Researcher: The target is a bacterial protein-tyrosine-phosphatase, possibly one domain of it, and its site is made mostly of loops. Its sequence is MRGTDARKSGGRASGSATDLRSIVFVCWGNICRSPMAERVAEKLAADREMEDLVFTSAATSREEIGAPIDDRAVAVLRRHGYRTGGHAAHQVTRSEIEDAELVLAMEDIHLRKMLAIAPGADNLRLLTDFDPDAAPGSGIDDPWYGPGSGFERTLASIEGAIPGLLAHLDHHA

The 79-residue minibinder starts as METEAERERRNREAAELLRRAIELGETGDPTEEEVIELMRAMRQMSRAMGNDGSAEVYALMKRLFQIAKRLLDEAERRR

A model of the two together, with the target as the first chain:
Amino acid sequence: MRGTDARKSGGRASGSATDLRSIVFVCWGNICRSPMAERVAEKLAADREMEDLVFTSAATSREEIGAPIDDRAVAVLRRHGYRTGGHAAHQVTRSEIEDAELVLAMEDIHLRKMLAIAPGADNLRLLTDFDPDAAPGSGIDDPWYGPGSGFERTLASIEGAIPGLLAHLDHHA
Amino acid sequence: METEAERERRNREAAELLRRAIELGETGDPTEEEVIELMRAMRQMSRAMGNDGSAEVYALMKRLFQIAKRLLDEAERRR
Repeated sequence: MRGTDARKSGGRASGSATDLRSIVFVCWGNICRSPMAERVAEKLAADREMEDLVFTSAATSREEIGAPIDDRAVAVLRRHGYRTGGHAAHQVTRSEIEDAELVLAMEDIHLRKMLAIAPGADNLRLLTDFDPDAAPGSGIDDPWYGPGSGFERTLASIEGAIPGLLAHLDHHA
Repeated sequence: METEAERERRNREAAELLRRAIELGETGDPTEEEVIELMRAMRQMSRAMGNDGSAEVYALMKRLFQIAKRLLDEAERRR
């Protein structure tokens, strides 16, 4: 049998920690863009019954370590039906990068910082690489330096990219 | 429960702080740690402002963030 049925019938194996496919979203502070991406991916993958994926998020910097998701991001996530609790910002480690199937950056500077941590990593991509409507290399701007309405645009950009990411992950299972 | 007058004062104070920080970033030689601390302070300010910042405050924050990101990128390239 070729297809998803065999993987679903072996649910314990596909659900164990050693069988899970790690996908990590990374931004500067891990309080806005990357946790939003994490929660969107979590919901959309669940909607598609992609049960072997684990989504997490981390920061390239250290100034927000321990912090919850930004209140404005929480408001947008909640308004659009995404999970909002249970987040504490952390800085990305070399092992997180090396152990992940894919690490998704929001901007080029995040890619460069991660390569400094894990030289030779070949699993780093911009999240917007998976959005067919995004300009190549464009990334997702940090929303906090504008009014709260910028968080809606950030969510929309993430929602534009996640379906393509999930399609990619499903195709390369 | 912030009054209009209190909000206006907070915005003026924020703008003055941001202008000084922009000047330091453009003409000073801050260490990488100082830039990281600045970024942390700006995120705290942004969180506290929510949607109540003046247009000037948001514009100054944008300018300062671009300066800070450039300075951090340059510092990392030198290491």

Modeller: The binder's second and third helices face the target's Trp28, Glu63, Trp144 and Tyr145. These structures and all effects on binding are computed estimates, not measurements.

Researcher: What does phenylalanine in place of the binder's Met39 do to the strength of the complex?

Modeller: Nothing notable is predicted. Either side chain reaches from the second helix to the target's Trp28 and Glu63, so the ring finds no new partner. Met39 stays.

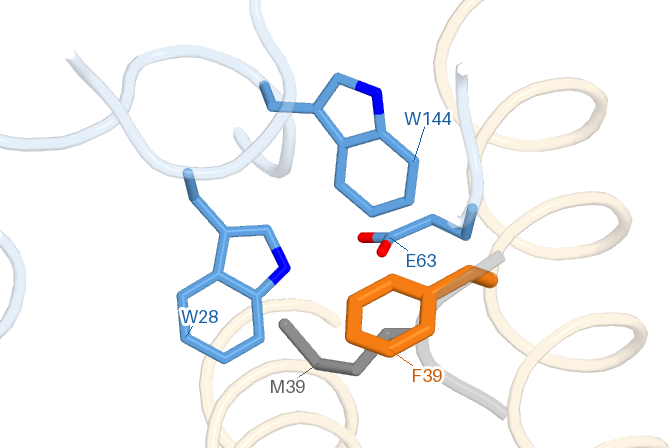
Phenylalanine (orange) in place of Met39 (gray), with the target's Trp28, Glu63 and Trp144 (blue). Throughout, dashed lines are the polar contacts of just the one model drawn; some don't hold up in repeat predictions, and the text doesn't count them.

Researcher: Does leucine in place of Ile36 make the binder less effective?

Modeller: No, it is predicted to be about equally effective. Isoleucine, on the same helix, rests against the target's Glu63, whereas leucine only grazes it and Arg62. Close contact seems optional here. Ile36 stays.

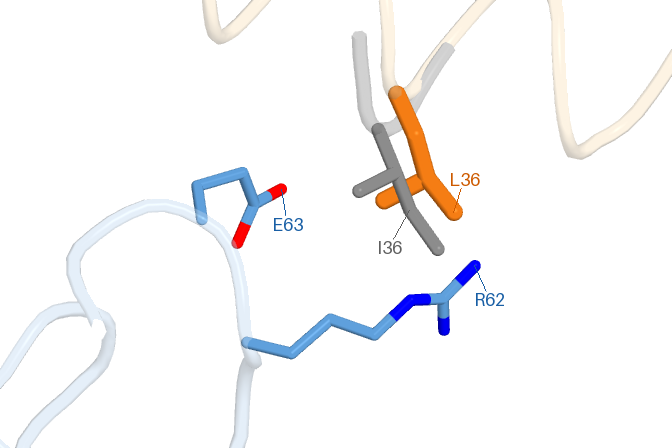
Leucine in place of Ile36, with the target's Arg62 and Glu63.

Researcher: Does tryptophan in place of Leu72 improve complementarity?

Modeller: No, predicted binding worsens. Leucine, on the third helix, lies against the target's Trp28. Tryptophan yields no reliable placement of the binder, perhaps because it is too bulky. Leu72 stays.

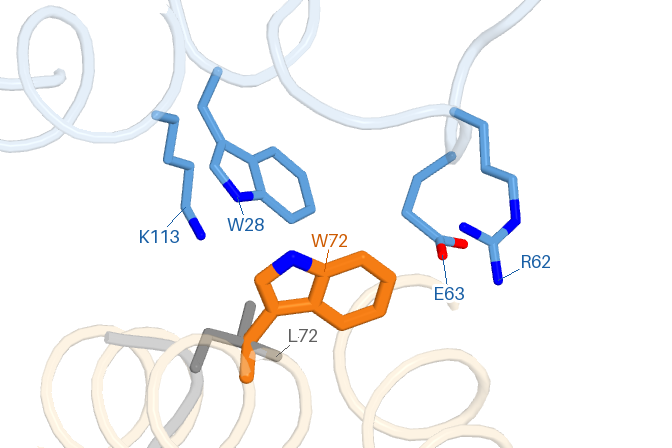
Tryptophan in place of Leu72, with the target's Trp28, Arg62, Glu63 and Lys113.

Researcher: What does isoleucine in place of Arg43 do to the complex?

Modeller: It is predicted to weaken it. This second-helix arginine touches the target's Ile31, Glu64 and Trp144 and forms a salt bridge with Glu63. Isoleucine lacks that reach and charge, which may explain why the binder's position becomes uncertain. Arg43 stays.

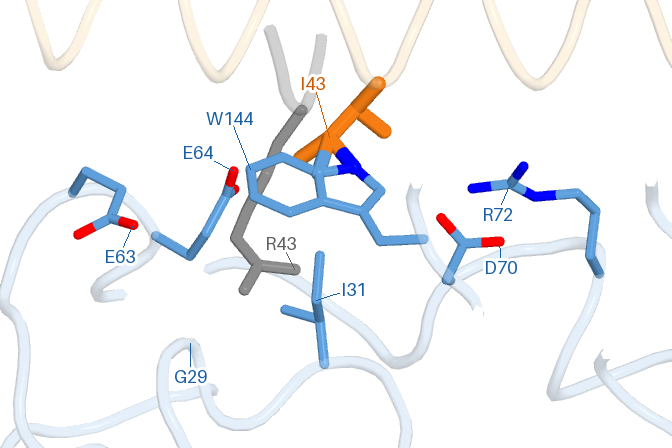
Isoleucine in place of Arg43, with target residues including Ile31, Glu63, Glu64 and Trp144.

Researcher: Does alanine in place of Gly50 make the binder less effective?

Modeller: No, predicted binding is similar. In the loop after the second helix, either residue only brushes the target near Gly148, so a methyl group apparently adds little. Gly50 stays.

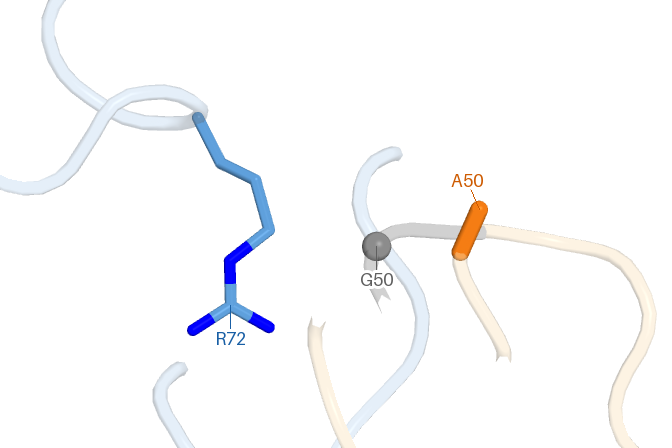
Alanine in place of Gly50, with the target's Arg72.

Researcher: Does glutamate in place of Arg40 improve the fit?

Modeller: No, modelled binding is essentially unchanged. The second-helix arginine hydrogen-bonds to the backbone of the target's Glu63, while glutamate makes no lasting contact. New contacts elsewhere, including a salt bridge from the binder's Arg47 to the target's Asp70, may compensate. Arg40 stays.

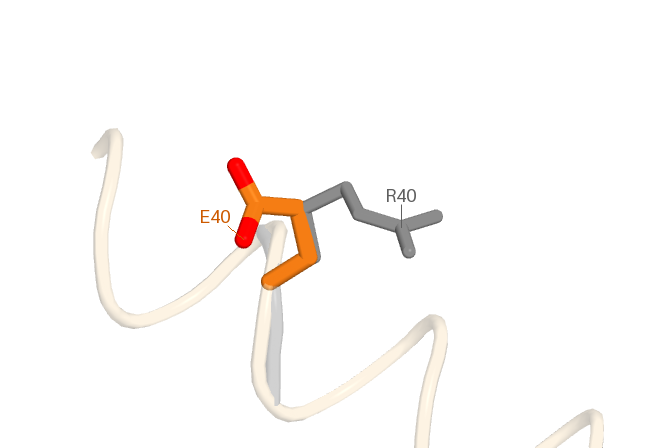
Glutamate in place of Arg40, with the old binder laid onto the new pose.

Researcher: What does leucine in place of Met42 do to binding strength?

Modeller: Little, in the prediction. Both reach from the second helix to the target's Trp144, whose ring seems to accept either hydrophobic partner. Met42 stays.

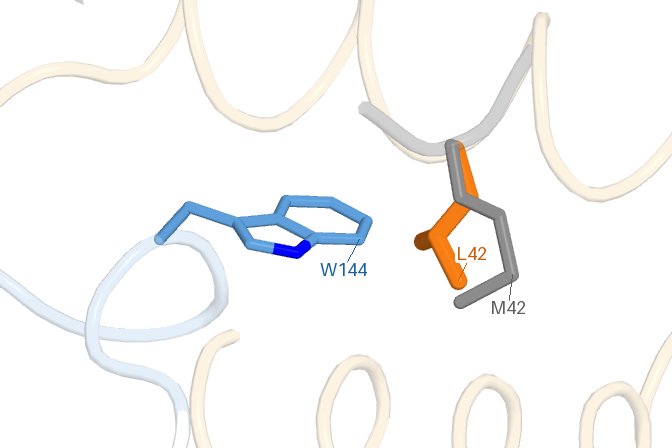
Leucine in place of Met42, with the target's Trp144.

Researcher: Does leucine in place of Ser46 make the binder less effective?

Modeller: No, it is predicted to be far more effective. Serine, on the second helix, hydrogen-bonds to the target's Arg72 and the backbone of Trp144. Leucine gives up those bonds but nestles against both Trp144 and Tyr145, and covering these rings plausibly pays better. The binder also shifts, its Phe65 reaching the target's Asp142 and its Asn51 bonding to the backbone of Ser149. This becomes the working design.

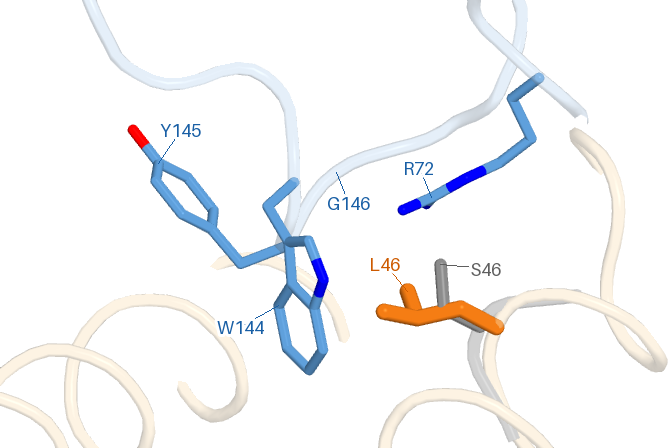
Leucine in place of Ser46, the old binder laid onto the new pose, with the target's Arg72, Trp144, Tyr145 and Gly146.

Researcher: Do asparagine in place of Arg47 and aspartate in place of Asn51 improve complementarity?

Modeller: Yes, predicted binding improves. Position 47, on the second helix, trades a salt bridge with the target's Asp71 for contact with its Arg72. In the loop, aspartate keeps the hydrogen bonds to the backbone of the target's Gly148 and Ser149 and adds one to the serine's side chain. A carboxylate suits such donors, but the credit cannot be divided. Both substitutions join the working design.

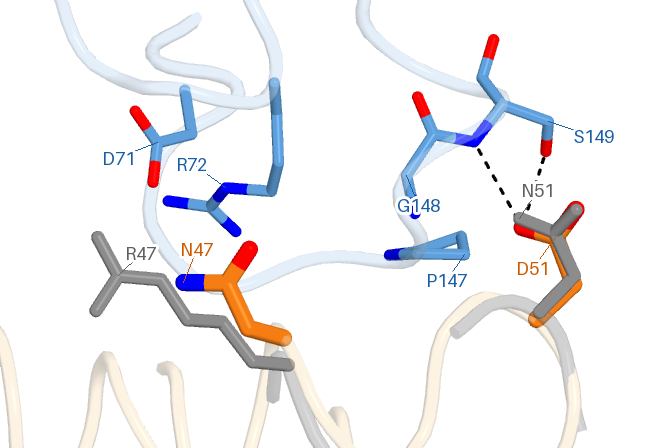
Asparagine in place of Arg47 and aspartate in place of Asn51, with the target's Asp71, Arg72, Gly148 and Ser149.

Researcher: What do methionine in place of Leu46 and tyrosine in place of Phe65 do to the complex?

Modeller: They are predicted to weaken it greatly. Methionine touches the target's Tyr145 and Gly146 but leaves Trp144. Tyrosine, on the third helix, gains a hydrogen bond to the target's Asp142 and loses Trp28. The binder's Arg43 also loses a salt bridge to the target's Asp70. This variant alone cannot assign blame, and neither substitution is kept.

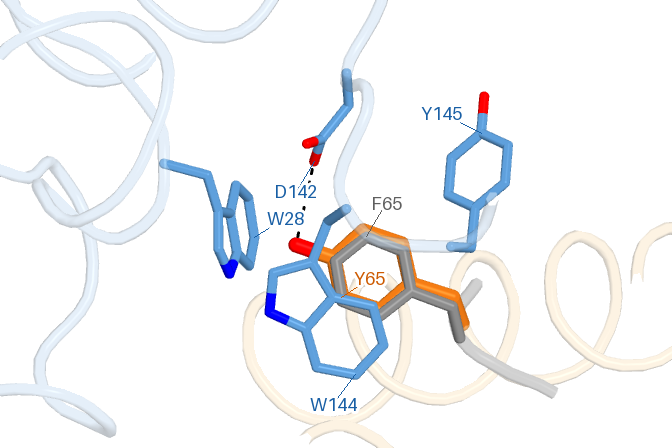
Tyrosine in place of Phe65, with the target's Trp28, Asp142, Trp144 and Tyr145.

Researcher: Does alanine in place of Glu23 make the binder less effective?

Modeller: No, it is expected to bind about as well. Neither residue, on the first helix, makes sustained contact with the target. Glu23 stays.

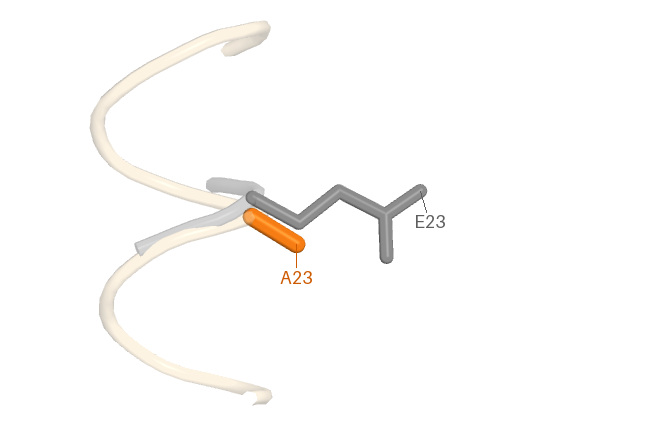
Alanine in place of Glu23, with no target residue close enough to draw.

Researcher: Does tyrosine in place of Glu76 improve the fit?

Modeller: No, predicted binding holds level. Late in the third helix, a hydrogen bond to the target's Gln91 gives way to contact with its Ser61 and Arg62 and hydrogen bonds to Glu63. However, the binder's Met39, Phe65 and Leu72 leave the target's Trp28, possibly cancelling the gain. Glu76 stays.

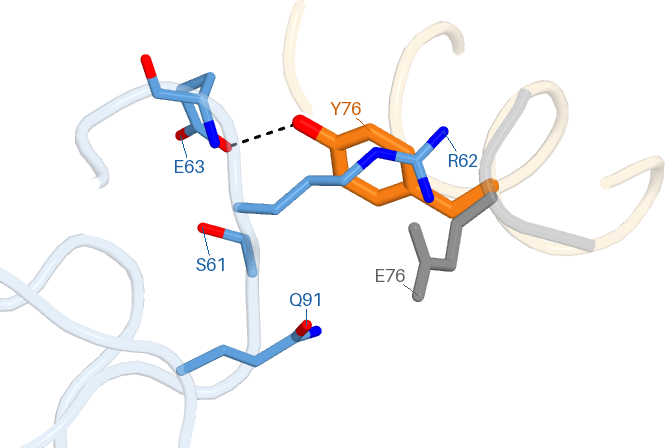
Tyrosine in place of Glu76, with the target's Ser61, Arg62, Glu63 and Gln91.

Researcher: What do valine in place of Asp51 and threonine in place of Glu76 do to binding strength?

Modeller: They reduce it sharply in the prediction. Valine's side chain cannot hydrogen-bond to the target's Gly148 and Ser149, and the binder's Gly50 loses its backbone bond to Gly148 too. Threonine bonds to the target's Arg62 instead of Gln91. Since position 76 tolerates tyrosine, valine is the likelier cause, though it is not isolated. Neither is kept.

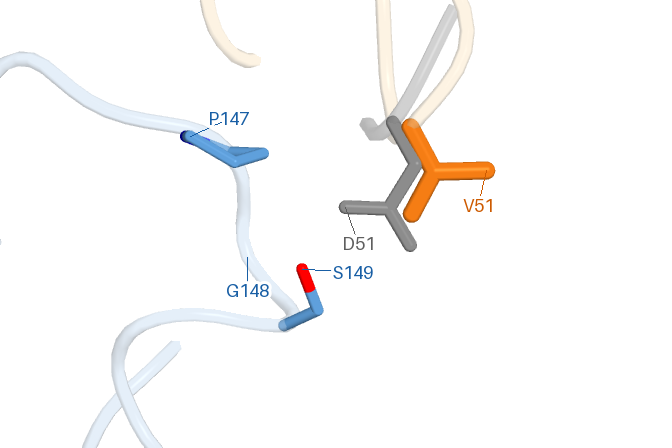
Valine in place of Asp51, with the target's Pro147, Gly148 and Ser149.

Researcher: Does tyrosine in place of Phe65, on its own, make the binder less effective?

Modeller: No, more effective, according to the prediction. The ring stays against the target's Asp142, Trp144 and Tyr145, and its hydroxyl bonds to Asp142, which probably outweighs the lost contact with Trp28. That points to methionine at 46 as the problem in the earlier pair. Tyr65 joins the working design.

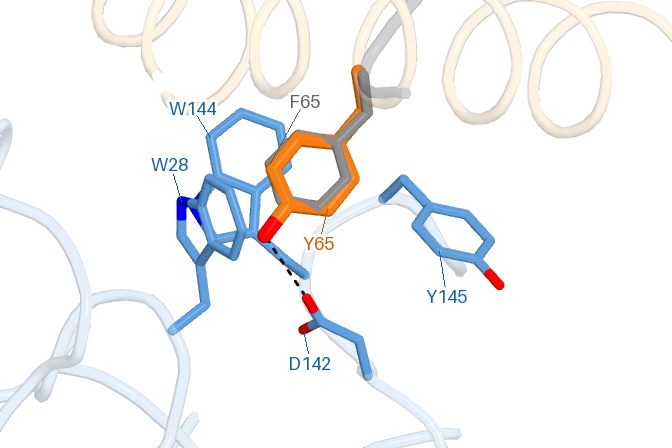
Tyrosine in place of Phe65, with the target's Trp28, Asp142, Trp144 and Tyr145.

Researcher: Does phenylalanine in place of Leu46 improve complementarity?

Modeller: No, predicted binding is much worse. Leucine now sits against the target's Arg72, Trp144 and Tyr145, whereas phenylalanine gives no dependable arrangement of the complex. Taken with serine and methionine, this suggests that shape matters as well as hydrophobicity. Leu46 stays.

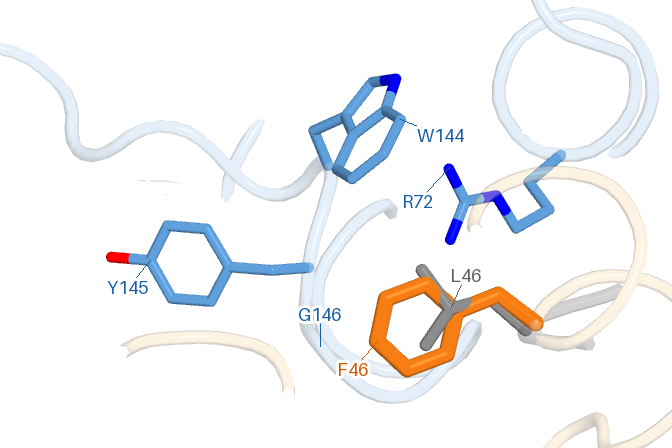
Phenylalanine in place of Leu46, with the target's Arg72, Trp144, Tyr145 and Gly146.

Researcher: What does serine in place of Asn47 do to the complex?

Modeller: Nothing notable is predicted. The shorter serine scarcely reaches the target's Arg72, so asparagine's contact there seems dispensable. Asn47 stays.

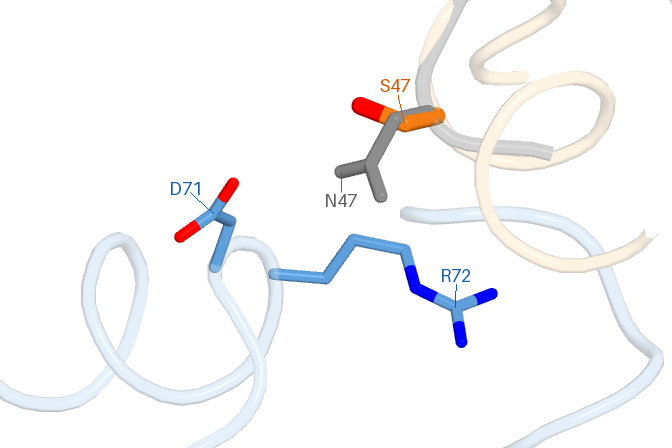
Serine in place of Asn47, with the target's Asp71 and Arg72.

Researcher: Does tyrosine in place of Ile36 make the binder less effective?

Modeller: Yes, far less, in the prediction. Both touch the target's Glu63, and although the binder's Asn47 leaves the target's Arg72, the contacts do not explain so large a drop. Ile36 stays.

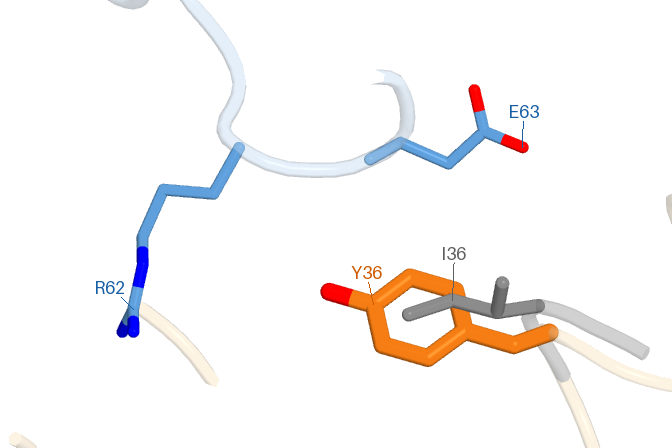
Tyrosine in place of Ile36, with the target's Arg62 and Glu63.

Researcher: Which design is best overall?

Modeller: The one carrying Leu46, Asn47, Asp51 and Tyr65, with a confidently modelled interface and far better predicted binding than the start: METEAERERRNREAAELLRRAIELGETGDPTEEEVIELMRAMRQMLNAMGDDGSAEVYALMKRLYQIAKRLLDEAERRR

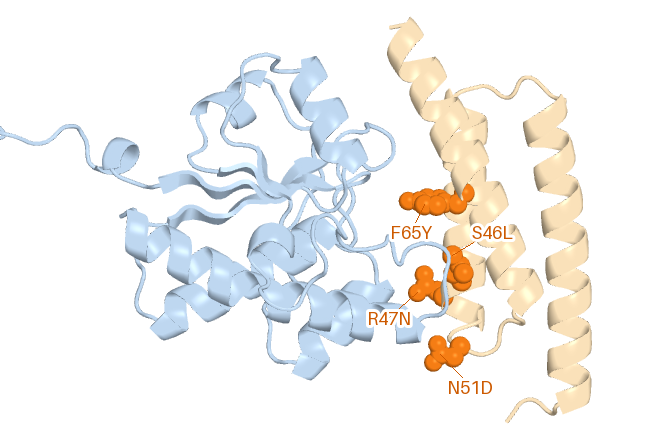
The final complex, target pale blue and binder pale orange, with side chains that differ from the start as orange spheres.

Researcher: What does this target want from a binder?

Modeller: The predictions favor hydrophobic cover for its Trp144 and Tyr145, with leucine at binder position 46, methionine or leucine at 42, and tyrosine at 65, which also bonds to the target's Asp142. They favor arginine at 43, pairing with the target's Glu64 and Asp70 in the final design, and probably a hydrogen-bond acceptor such as aspartate at 51, facing its Gly148 and Ser149.

Binder positions 23, 39, 40, 47 and 50 tolerate the single substitutions tried, as does 76. The predictions argue against large rings at 36, 46 and 72, methionine at 46, isoleucine at 43 and, less certainly, valine at 51.